User: How does this antibody Fv sit on its target, a lipoyl-binding domain-containing protein from Thermus?

Target: MALKPILMPQLGLTMEEGTFQGFLKGVGEAFRKGEPLFQVETDKALVAVEAEADGVLKEVLAEVGRTYPVGAVLGRYEEVKG

Starting design: VH: QVQLQESGPGLVKPSETLSLTCTVSGFSVSKHRLHWVRQAPGKGLEWLGVITTSGRIYYNTPFTSRLTISVDTSKNQFSLKLSSVTAADTAVYYCARVEGAALDHWGQGTLVTVSS VL: EIVLTQSPDFQSVTPKEKVTITCRASQSVSNLLHWYQQKPDQSPKLLIKHASTLMSGIPSRFSGSGSGTDFTLTINSLEAEDAATYYCQQNYNDEATFGQGTKLEIK

Structure prediction before any mutation:
């Protein structure tokens, strides 16, 4: 199965980048849609970003404490279909 | 081996500044969000503030005018200063690190007494 | 600001009983709610993260449940060593907000 990307989201109308604060799962751990998957520090607040689908975290590409533009690939997951 | 250890004076006079240092080992202060938490005798845990991995600092609202948190990455330490202390600031002070959004390791705590 | 309210504040309990402690958040914290145990003169110890994930080395008699605003810590068969104060704590935002604590004592 092809891995799907986990992208830096746009968390505000004028947001161009955010600081990655880490995945809340380890590689190989499962997660469910709606569950917080990672956190991002914006210029205003720390935001918990929810998973868009059920899946398993497969790759971590982003470094904690580093700033990434909106749309940057932070990691990859394998979607789990029920 | 992850360890955090608080150090500083155990006695501080009223109106002076309380100053504490947390020395960490087994990880880099730059790789984890780090919190200060205190506990007055017989009372619950009270969050004071956090320093993030990008160096941003957030304080609990009642402390914003008196509290300073700082980091020294070269010494693998982070510090707390609380100005204009009173007897109400007598507490055990803890430093703690974040892993997976939870405070997974805590220092042993250090009692600071504010007394004339 | 997120406020966490625990219930009860204090409970005197008999060994082998089931104990339930609740934590209510003033607004949703999703599953980013954690439980700590603190014994006298000791640092808090993380028991459960993310509402229900039991930390390594914690006895299986401890469990957690809930999401959003209502959370529960359960001790299925209380042992004498479980006498302690228990705190819920959220880290959904920048703050590390704690509940006021629940003290369990052995009868």
């Amino acid at each position: 199965m092809a891995l799907k990307p986990i992208l830096m989201p746009q968390l505000g109308l004028t947001m161009e980048e955010g600081t990655f604060q880490g995945f809340l799962k380890g590689v190989g751990e499962a997660f469910r849609k709606g569950e917080p998957l990672f956190q991002v520090e914006t210029d205003k607040a720390l935001v918990a970003v929810e998973a868009e689908a059920d899946g398993v975290l497969k790759e971590v590409l982003a470094e904690v404490g580093r700033t990434y533009p909106v749309g940057a690939v932070l990691g990859r997951y394998e979607e789990v279909k029920g | 081996q992850v360890q955090l250890q608080e150090s500083g004076p155990g006695l501080v006079k009223p109106s002076e500044t309380l100053s504490l240092t947390c020395t960490v080992s087994g990880f880099s202060v730059s790789k984890h969000r780090l919190h200060w938490v205190r506990q007055a005798p017989g009372k619950g845990l009270e969050w004071l503030g956090v320093i993030t991995t990008s160096g941003r600092i957030y304080y609990n609202t009642p402390f914003t005018s008196r509290l300073t948190i700082s980091v020294d990455t070269s010494k693998n330490q982070f510090s707390l200063k609380l100005s204009s202390v009173t007897a109400a600031d007598t507490a055990v002070y803890y430093c703690a690190r974040v892993e997976g959004a939870a405070l997974d390791h805590w220092g042993q705590g250090t009692l600071v007494t504010v007394s004339s | 600001e997120i406020v966490l309210t625990q219930s009860p504040d204090f409970q005197s309990v008999t060994p082998k009983e089931k104990v339930t402690i609740t934590c209510r958040a003033s607004q949703s914290v999703s599953n980013l709610l954690h439980w700590y145990q603190q014994k006298p003169d000791q640092s808090p110890k993380l028991l459960i993260k993310h509402a229900s994930t039991l930390m390594s080395g914690i006895p299986s008699r401890f469990s957690g449940s809930g999401s959003g605003t209502d959370f529960t810590l359960t001790i299925n068969s209380l042992e004498a060593e479980d006498a302690a104060t228990y705190y819920c704590q959220q880290n959904y935002n920048d703050e590390a907000t704690f509940g006021q604590g629940t003290k369990l004592e052995i009868k």

Reply: The structures and binding effects described here are model predictions, so experiments might show something different. Numbering runs sequentially along each chain, with HC marking the antibody's heavy chain and LC its light chain.

HC Thr52 and Ser54 hydrogen-bond to target Glu41, while HC Arg56 forms a salt bridge with it and rests against target Asp43. HC Thr53 hydrogen-bonds to target Gln21, and HC Arg33 lies against target Leu46.

LC Ser30, Leu32 and His50 together cover the target's loop residues Leu24 and Pro36, and LC Asn31 hydrogen-bonds to target Glu35. CDR-L3 meets the target's strands: the LC Asn91 backbone bonds to Gln39, LC Tyr92 rests on Ala48, and LC Asp94 bonds to the backbone of Leu46.

User: What does LC Asn31Ser do?

Reply: It ranks lower than the starting design, which remains the incumbent. The asparagine in CDR-L1 hydrogen-bonds to target Glu35, and serine may be too short to do the same. That is tentative, because the mutant cannot be placed reliably enough to read its contacts.

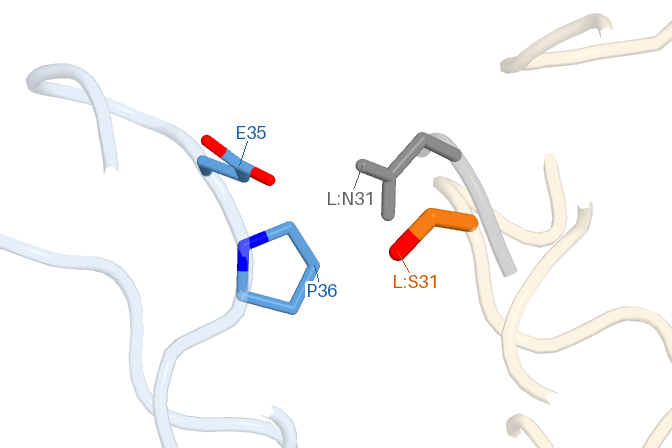
LC Asn31Ser beside target Glu35 and Pro36, with the old side chain gray, the new one orange and target residues blue. These views use one predicted model apiece and draw its polar contacts as dashes; the text counts only contacts that most of the models share.

User: What about LC Asn91Gly with LC Tyr92Lys?

Reply: Predicted binding is essentially unchanged, so the incumbent stays. Glycine keeps the hydrogen bond to target Gln39, which needs only the backbone at LC 91. Lysine gives up the tyrosine's packing against target Ala48 and only grazes target Gln39 and Leu46. Both mutations could be neutral, or their effects could cancel.

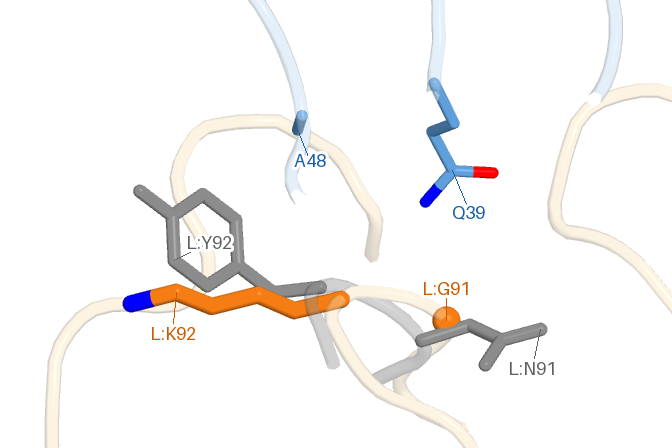
LC Asn91Gly and Tyr92Lys with target Gln39 and Ala48.

User: How does LC Asp94Trp fare?

Reply: It is predicted to boost binding greatly, and this mutant becomes the incumbent. The aspartate's hydrogen bond to the target Leu46 backbone gives way to an indole ring lying across target Glu41, Ala45 and Leu46. HC Thr52 loses its hydrogen bond and packing with target Glu41.

Covering this partly nonpolar surface is probably worth more than the lost bonds. Removing a negative charge near the target's glutamate may also help.

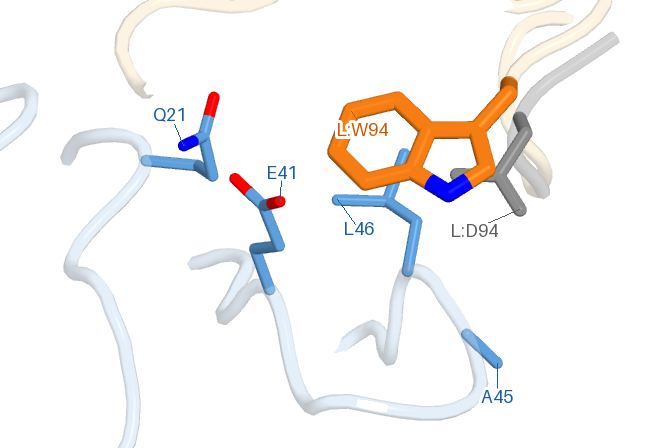
LC Asp94Trp with target Gln21, Glu41, Ala45 and Leu46.

User: And LC Asn91Gly together with LC Asn93Thr?

Reply: The pair outperforms the incumbent in silico, and both mutations are carried forward alongside LC Trp94. The contacts do not explain the gain: LC 91 keeps its backbone bond to target Gln39, and LC 93 only brushes target Leu46 before and after. Glycine might let CDR-L3 settle more comfortably, but neither mutation can be credited alone.

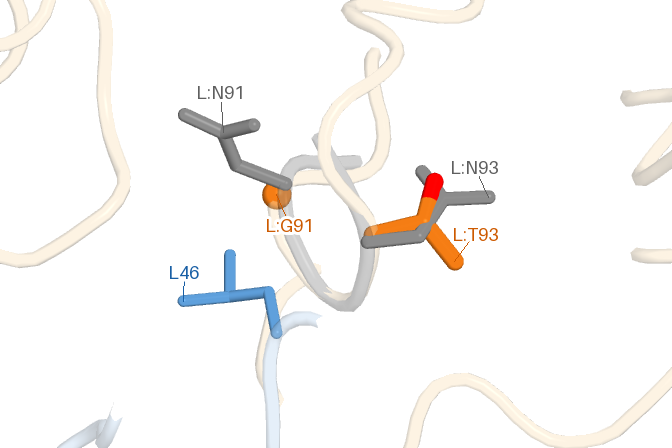
LC Asn91Gly and Asn93Thr with target Leu46.

User: What happens with LC Leu32Val?

Reply: Predicted binding is sharply reduced, so leucine stays. It spans target Leu24 and Pro36, whereas the shorter valine reaches only Pro36. HC Thr53 gains contact with target Gly65, and LC His50 gains a hydrogen bond to the target Leu24 backbone, but these apparently cannot replace a well-fitted hydrophobic bridge.

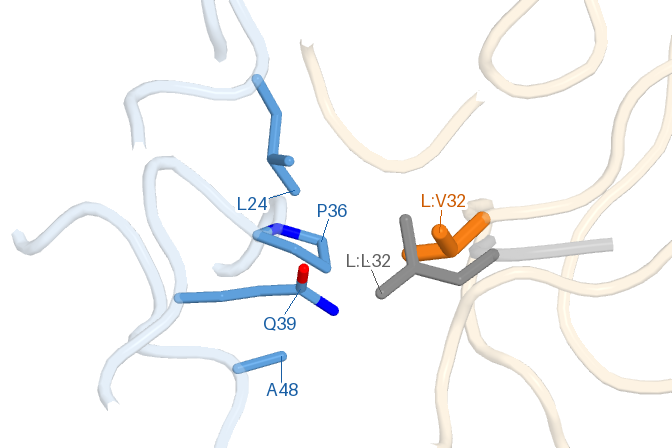
LC Leu32Val with target Leu24, Pro36, Gln39 and Ala48.

User: What is the effect of HC Ile57Thr?

Reply: The mutant ranks about level with the incumbent and is not kept. Neither side chain at this CDR-H2 position makes lasting contact with the target, which probably explains the indifference.

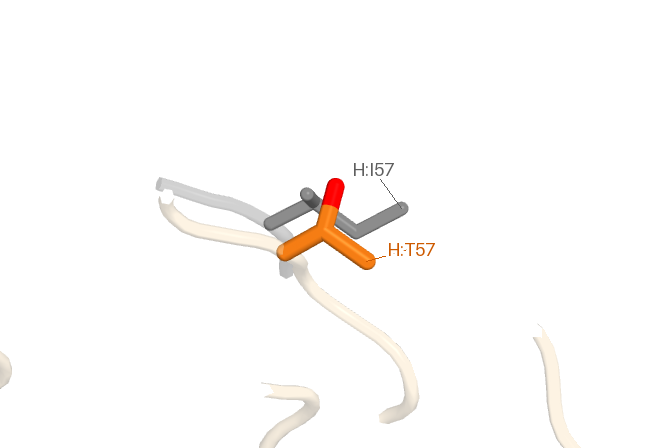
HC Ile57Thr, with no target residue near enough to be drawn.

User: How about HC Gly100Val plus LC His50Ile?

Reply: That combination is computed to be strongly unfavorable, and the incumbent holds. In CDR-H3, valine presses against target Leu24, which glycine hardly reaches. In CDR-L2, isoleucine contacts the same leucine, as histidine does.

Elsewhere, HC Arg33 loses a hydrogen bond that it makes to target Gln39 in the incumbent, and LC Leu32 comes off target Pro36. HC Thr52 regains target Glu41, and HC Thr53 meets target Gly65. Two beta-branched side chains around one leucine may shift the fit, though the blame cannot be divided between them.

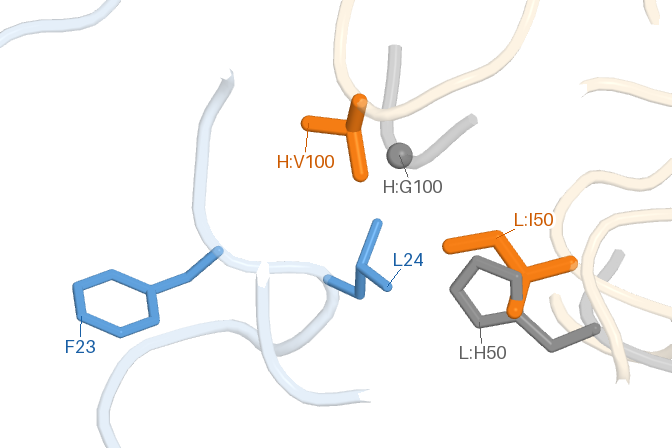
HC Gly100Val and LC His50Ile with target Phe23 and Leu24.

User: What do HC Arg33Leu and LC Thr93Trp do together?

Reply: They underperform in silico, and neither is retained. In the incumbent, HC Arg33 in CDR-H1 hydrogen-bonds to target Gln21 and Gln39. Leucine has no side-chain donors and only skims Gln21. Tryptophan at LC 93, like threonine, scarcely meets target Leu46. The lost arginine bonds are the likelier cause, although this mutant does not isolate them.

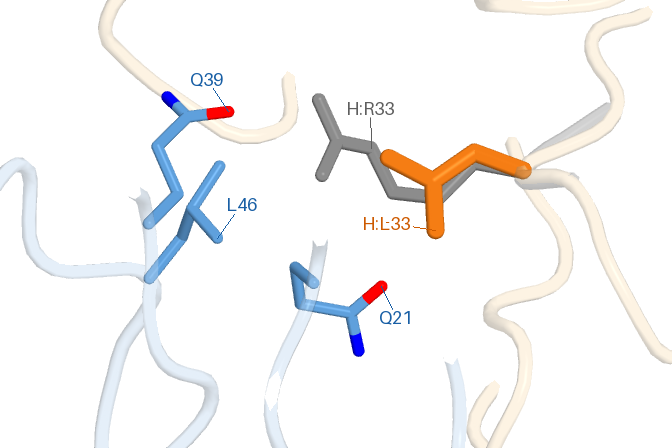
HC Arg33Leu with target Gln21, Gln39 and Leu46.

User: Where does HC Thr53Ile rank?

Reply: About the same as the incumbent, which stays. Threonine's hydrogen bond to target Gln21 is exchanged for isoleucine packing against target Gly65, and HC Thr52 recovers its bond to target Glu41. The gains and losses seem to balance.

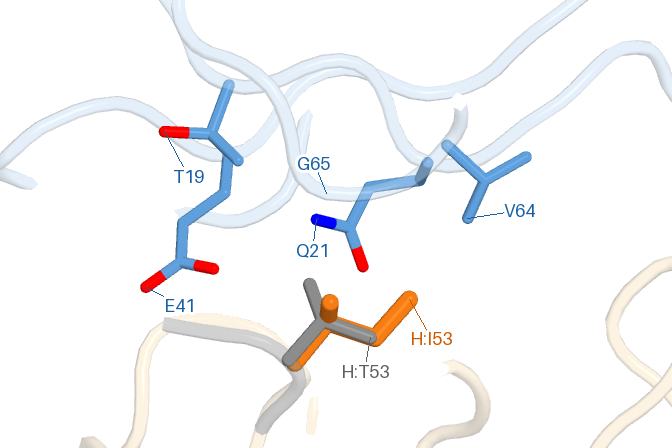
HC Thr53Ile with target Thr19, Gln21, Glu41, Val64 and Gly65.

User: And HC Thr53Tyr combined with LC Trp94His?

Reply: This mutant ranks far lower and is set aside. Tyrosine trades the hydrogen bond to target Gln21 for packing against target Gln21, Val64 and Gly65. Histidine keeps only Leu46 of the target patch that tryptophan covers, leaving Glu41 and Ala45. HC Thr52 and Tyr58 both gain hydrogen bonds to target Glu41.

The smaller, more polar ring at LC 94 plausibly accounts for much of the drop, but the bulky tyrosine could contribute too.

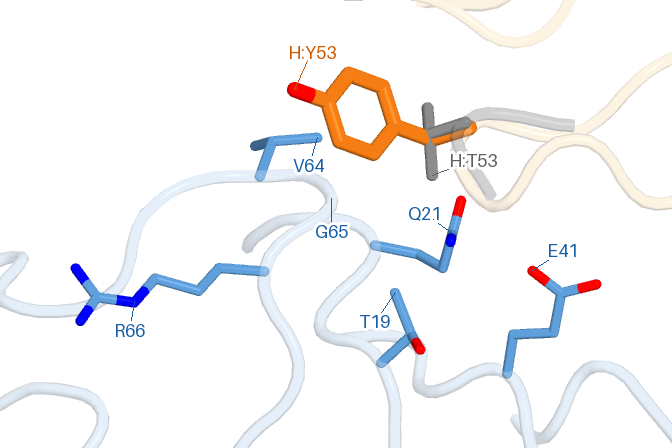
HC Thr53Tyr with target Thr19, Gln21, Glu41, Val64, Gly65 and Arg66.

User: What does LC Gly91His do?

Reply: It is predicted to diminish binding severely, so glycine remains. The backbone bond to target Gln39 survives, and LC Trp94 even adds contact with target Gln21, so the contacts leave the loss unexplained. Asparagine, glycine and histidine all supply that bond, and one inference is that the loop has too little room for a ring here.

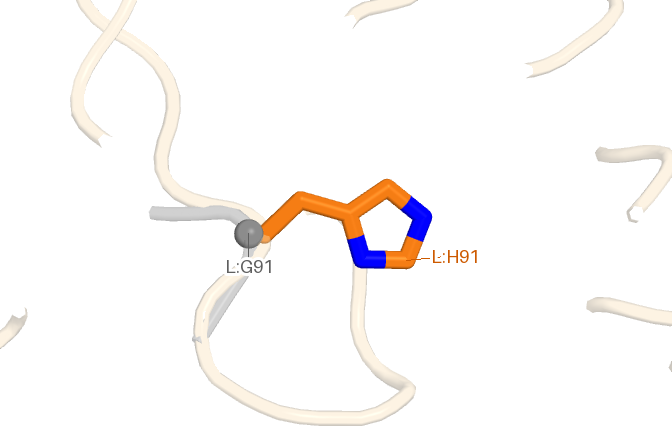
LC Gly91His, with no target residue close enough to be shown.

User: How does HC Lys31Phe with LC Trp94Tyr compare?

Reply: Predicted binding is reduced, and the incumbent is unchanged. HC Lys31 lightly touches target Glu63 and Val64, while phenylalanine brushes only Val64. Tyrosine at LC 94 still covers target Glu41, Ala45 and Leu46, and adds a hydrogen bond to Glu41. HC Thr52 also bonds to that glutamate, and HC Thr53 reaches target Gly65.

The cost might come from removing a positive charge near target Glu63, or from burying the tyrosine's hydroxyl. The pair cannot separate these possibilities.

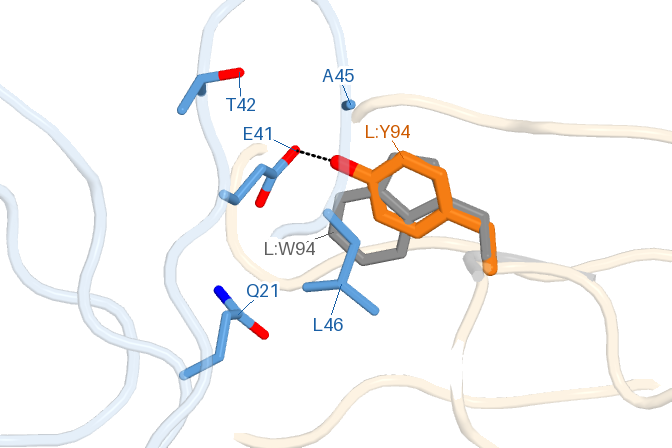
LC Trp94Tyr with target Gln21, Glu41, Thr42, Ala45 and Leu46.

User: What about LC Trp94Phe?

Reply: It is computed to be roughly neutral, and tryptophan is kept. Phenylalanine lies over the same target residues, Glu41, Ala45 and Leu46, while HC Thr52 regains its bond and packing with Glu41. This suggests that the patch needs a hydrophobic aromatic face more than anything unique to indole.

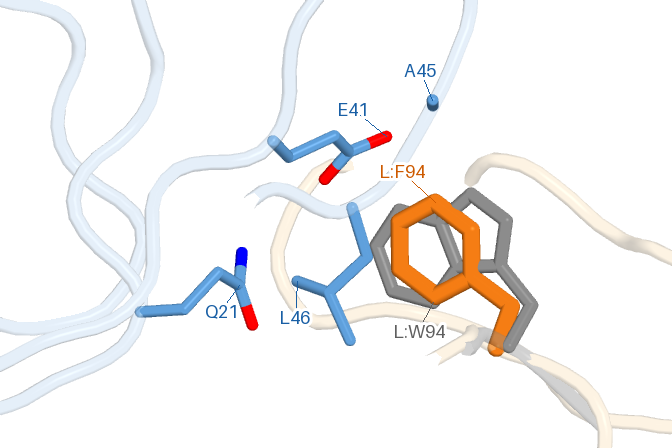
LC Trp94Phe with target Gln21, Glu41, Ala45 and Leu46.

User: How does LC Leu32Ile turn out?

Reply: It underperforms the incumbent in silico and is dropped. Isoleucine preserves contact with both target Leu24 and Pro36, and LC His50 gains a bond to the Leu24 backbone, so no missing contact accounts for the result. Since valine also ranks lower, branching close to the backbone may fit this site less well than leucine's shape.

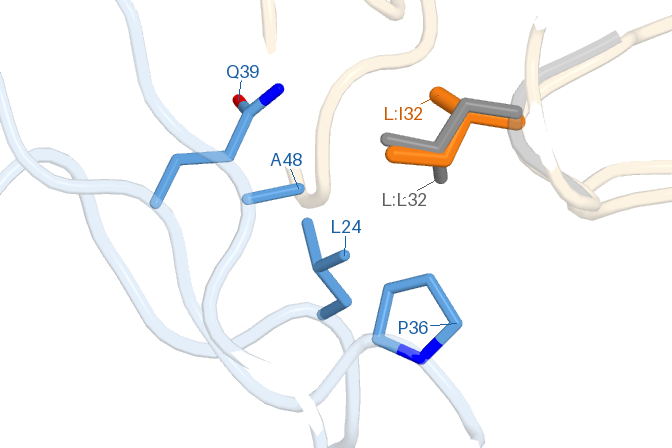
LC Leu32Ile with target Leu24, Pro36, Gln39 and Ala48.

User: What happens with HC Gly100Gln?

Reply: Predicted binding is improved, making this mutant the incumbent. Where glycine only grazes target Leu24, glutamine lies along both Leu24 and Lys25. LC Trp94 also picks up contact with target Gln21.

A flexible side chain can probably follow this target loop while leaving its polar tip exposed. Valine reaches Leu24 as well, but its much lower-ranked mutant also carries LC His50Ile, so the two residues cannot be compared directly.

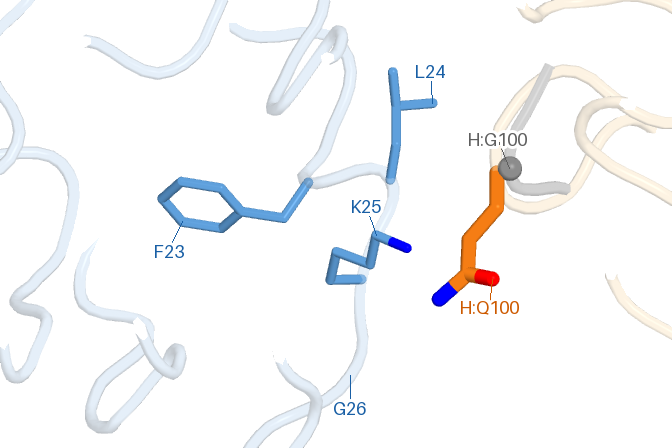
HC Gly100Gln with target Phe23, Leu24, Lys25 and Gly26.

User: And LC Ser30Ala?

Reply: Predicted binding is about unchanged, so serine stays. Both small side chains sit against target Pro36, which suggests that the hydroxyl contributes little.

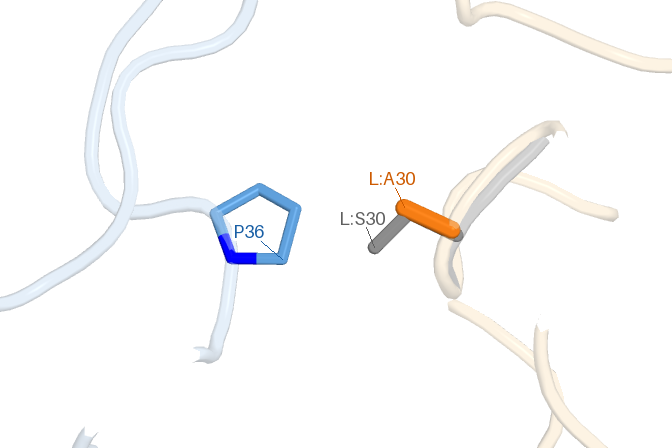
LC Ser30Ala with target Pro36.

User: Which design ranks highest overall?

Reply: The one carrying LC Asn91Gly, LC Asn93Thr, LC Asp94Trp and HC Gly100Gln. It ranks far higher than the start, and its interface is predicted with confidence.

Its sequence is: VH: QVQLQESGPGLVKPSETLSLTCTVSGFSVSKHRLHWVRQAPGKGLEWLGVITTSGRIYYNTPFTSRLTISVDTSKNQFSLKLSSVTAADTAVYYCARVEQAALDHWGQGTLVTVSS VL: EIVLTQSPDFQSVTPKEKVTITCRASQSVSNLLHWYQQKPDQSPKLLIKHASTLMSGIPSRFSGSGSGTDFTLTINSLEAEDAATYYCQQGYTWEATFGQGTKLEIK

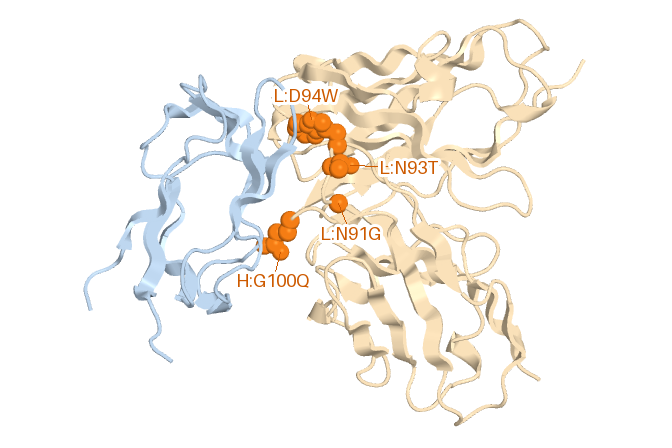
The whole final complex, with the target pale blue, the binder pale orange and side chains that differ from the start as orange spheres.

User: What does this target want from a binder?

Reply: The predictions favor covering two patches. On the target's Glu41, Ala45 and Leu46 surface, they favor a hydrophobic aromatic at LC 94, either tryptophan or phenylalanine. Around target Leu24, they favor leucine at LC 32, bridging to Pro36, and glutamine at HC 100, extending to Lys25.

Polar contacts surround these patches in the top-ranked model. LC Asn31 bonds to target Glu35, while HC Arg33 and the LC Gly91 backbone hold target Gln39. HC Ser54 and Arg56 engage target Glu41, though neither is varied here, and HC Lys31 forms a salt bridge with target Glu63. There is some latitude at LC 30, HC 53 and HC 57, which accept alanine, isoleucine and threonine respectively.

The predictions argue against beta-branched residues at LC 32, histidine at LC 91, aspartate at LC 94 and serine at LC 31. With less certainty, because the evidence comes from paired mutations, they also discourage histidine or tyrosine at LC 94, removing the positive charges at HC 31 and 33, and combining HC Val100 with LC Ile50. Extra hydrogen bonds often appear in lower-ranked mutants, so side-chain fit looks like the better guide to predicted binding.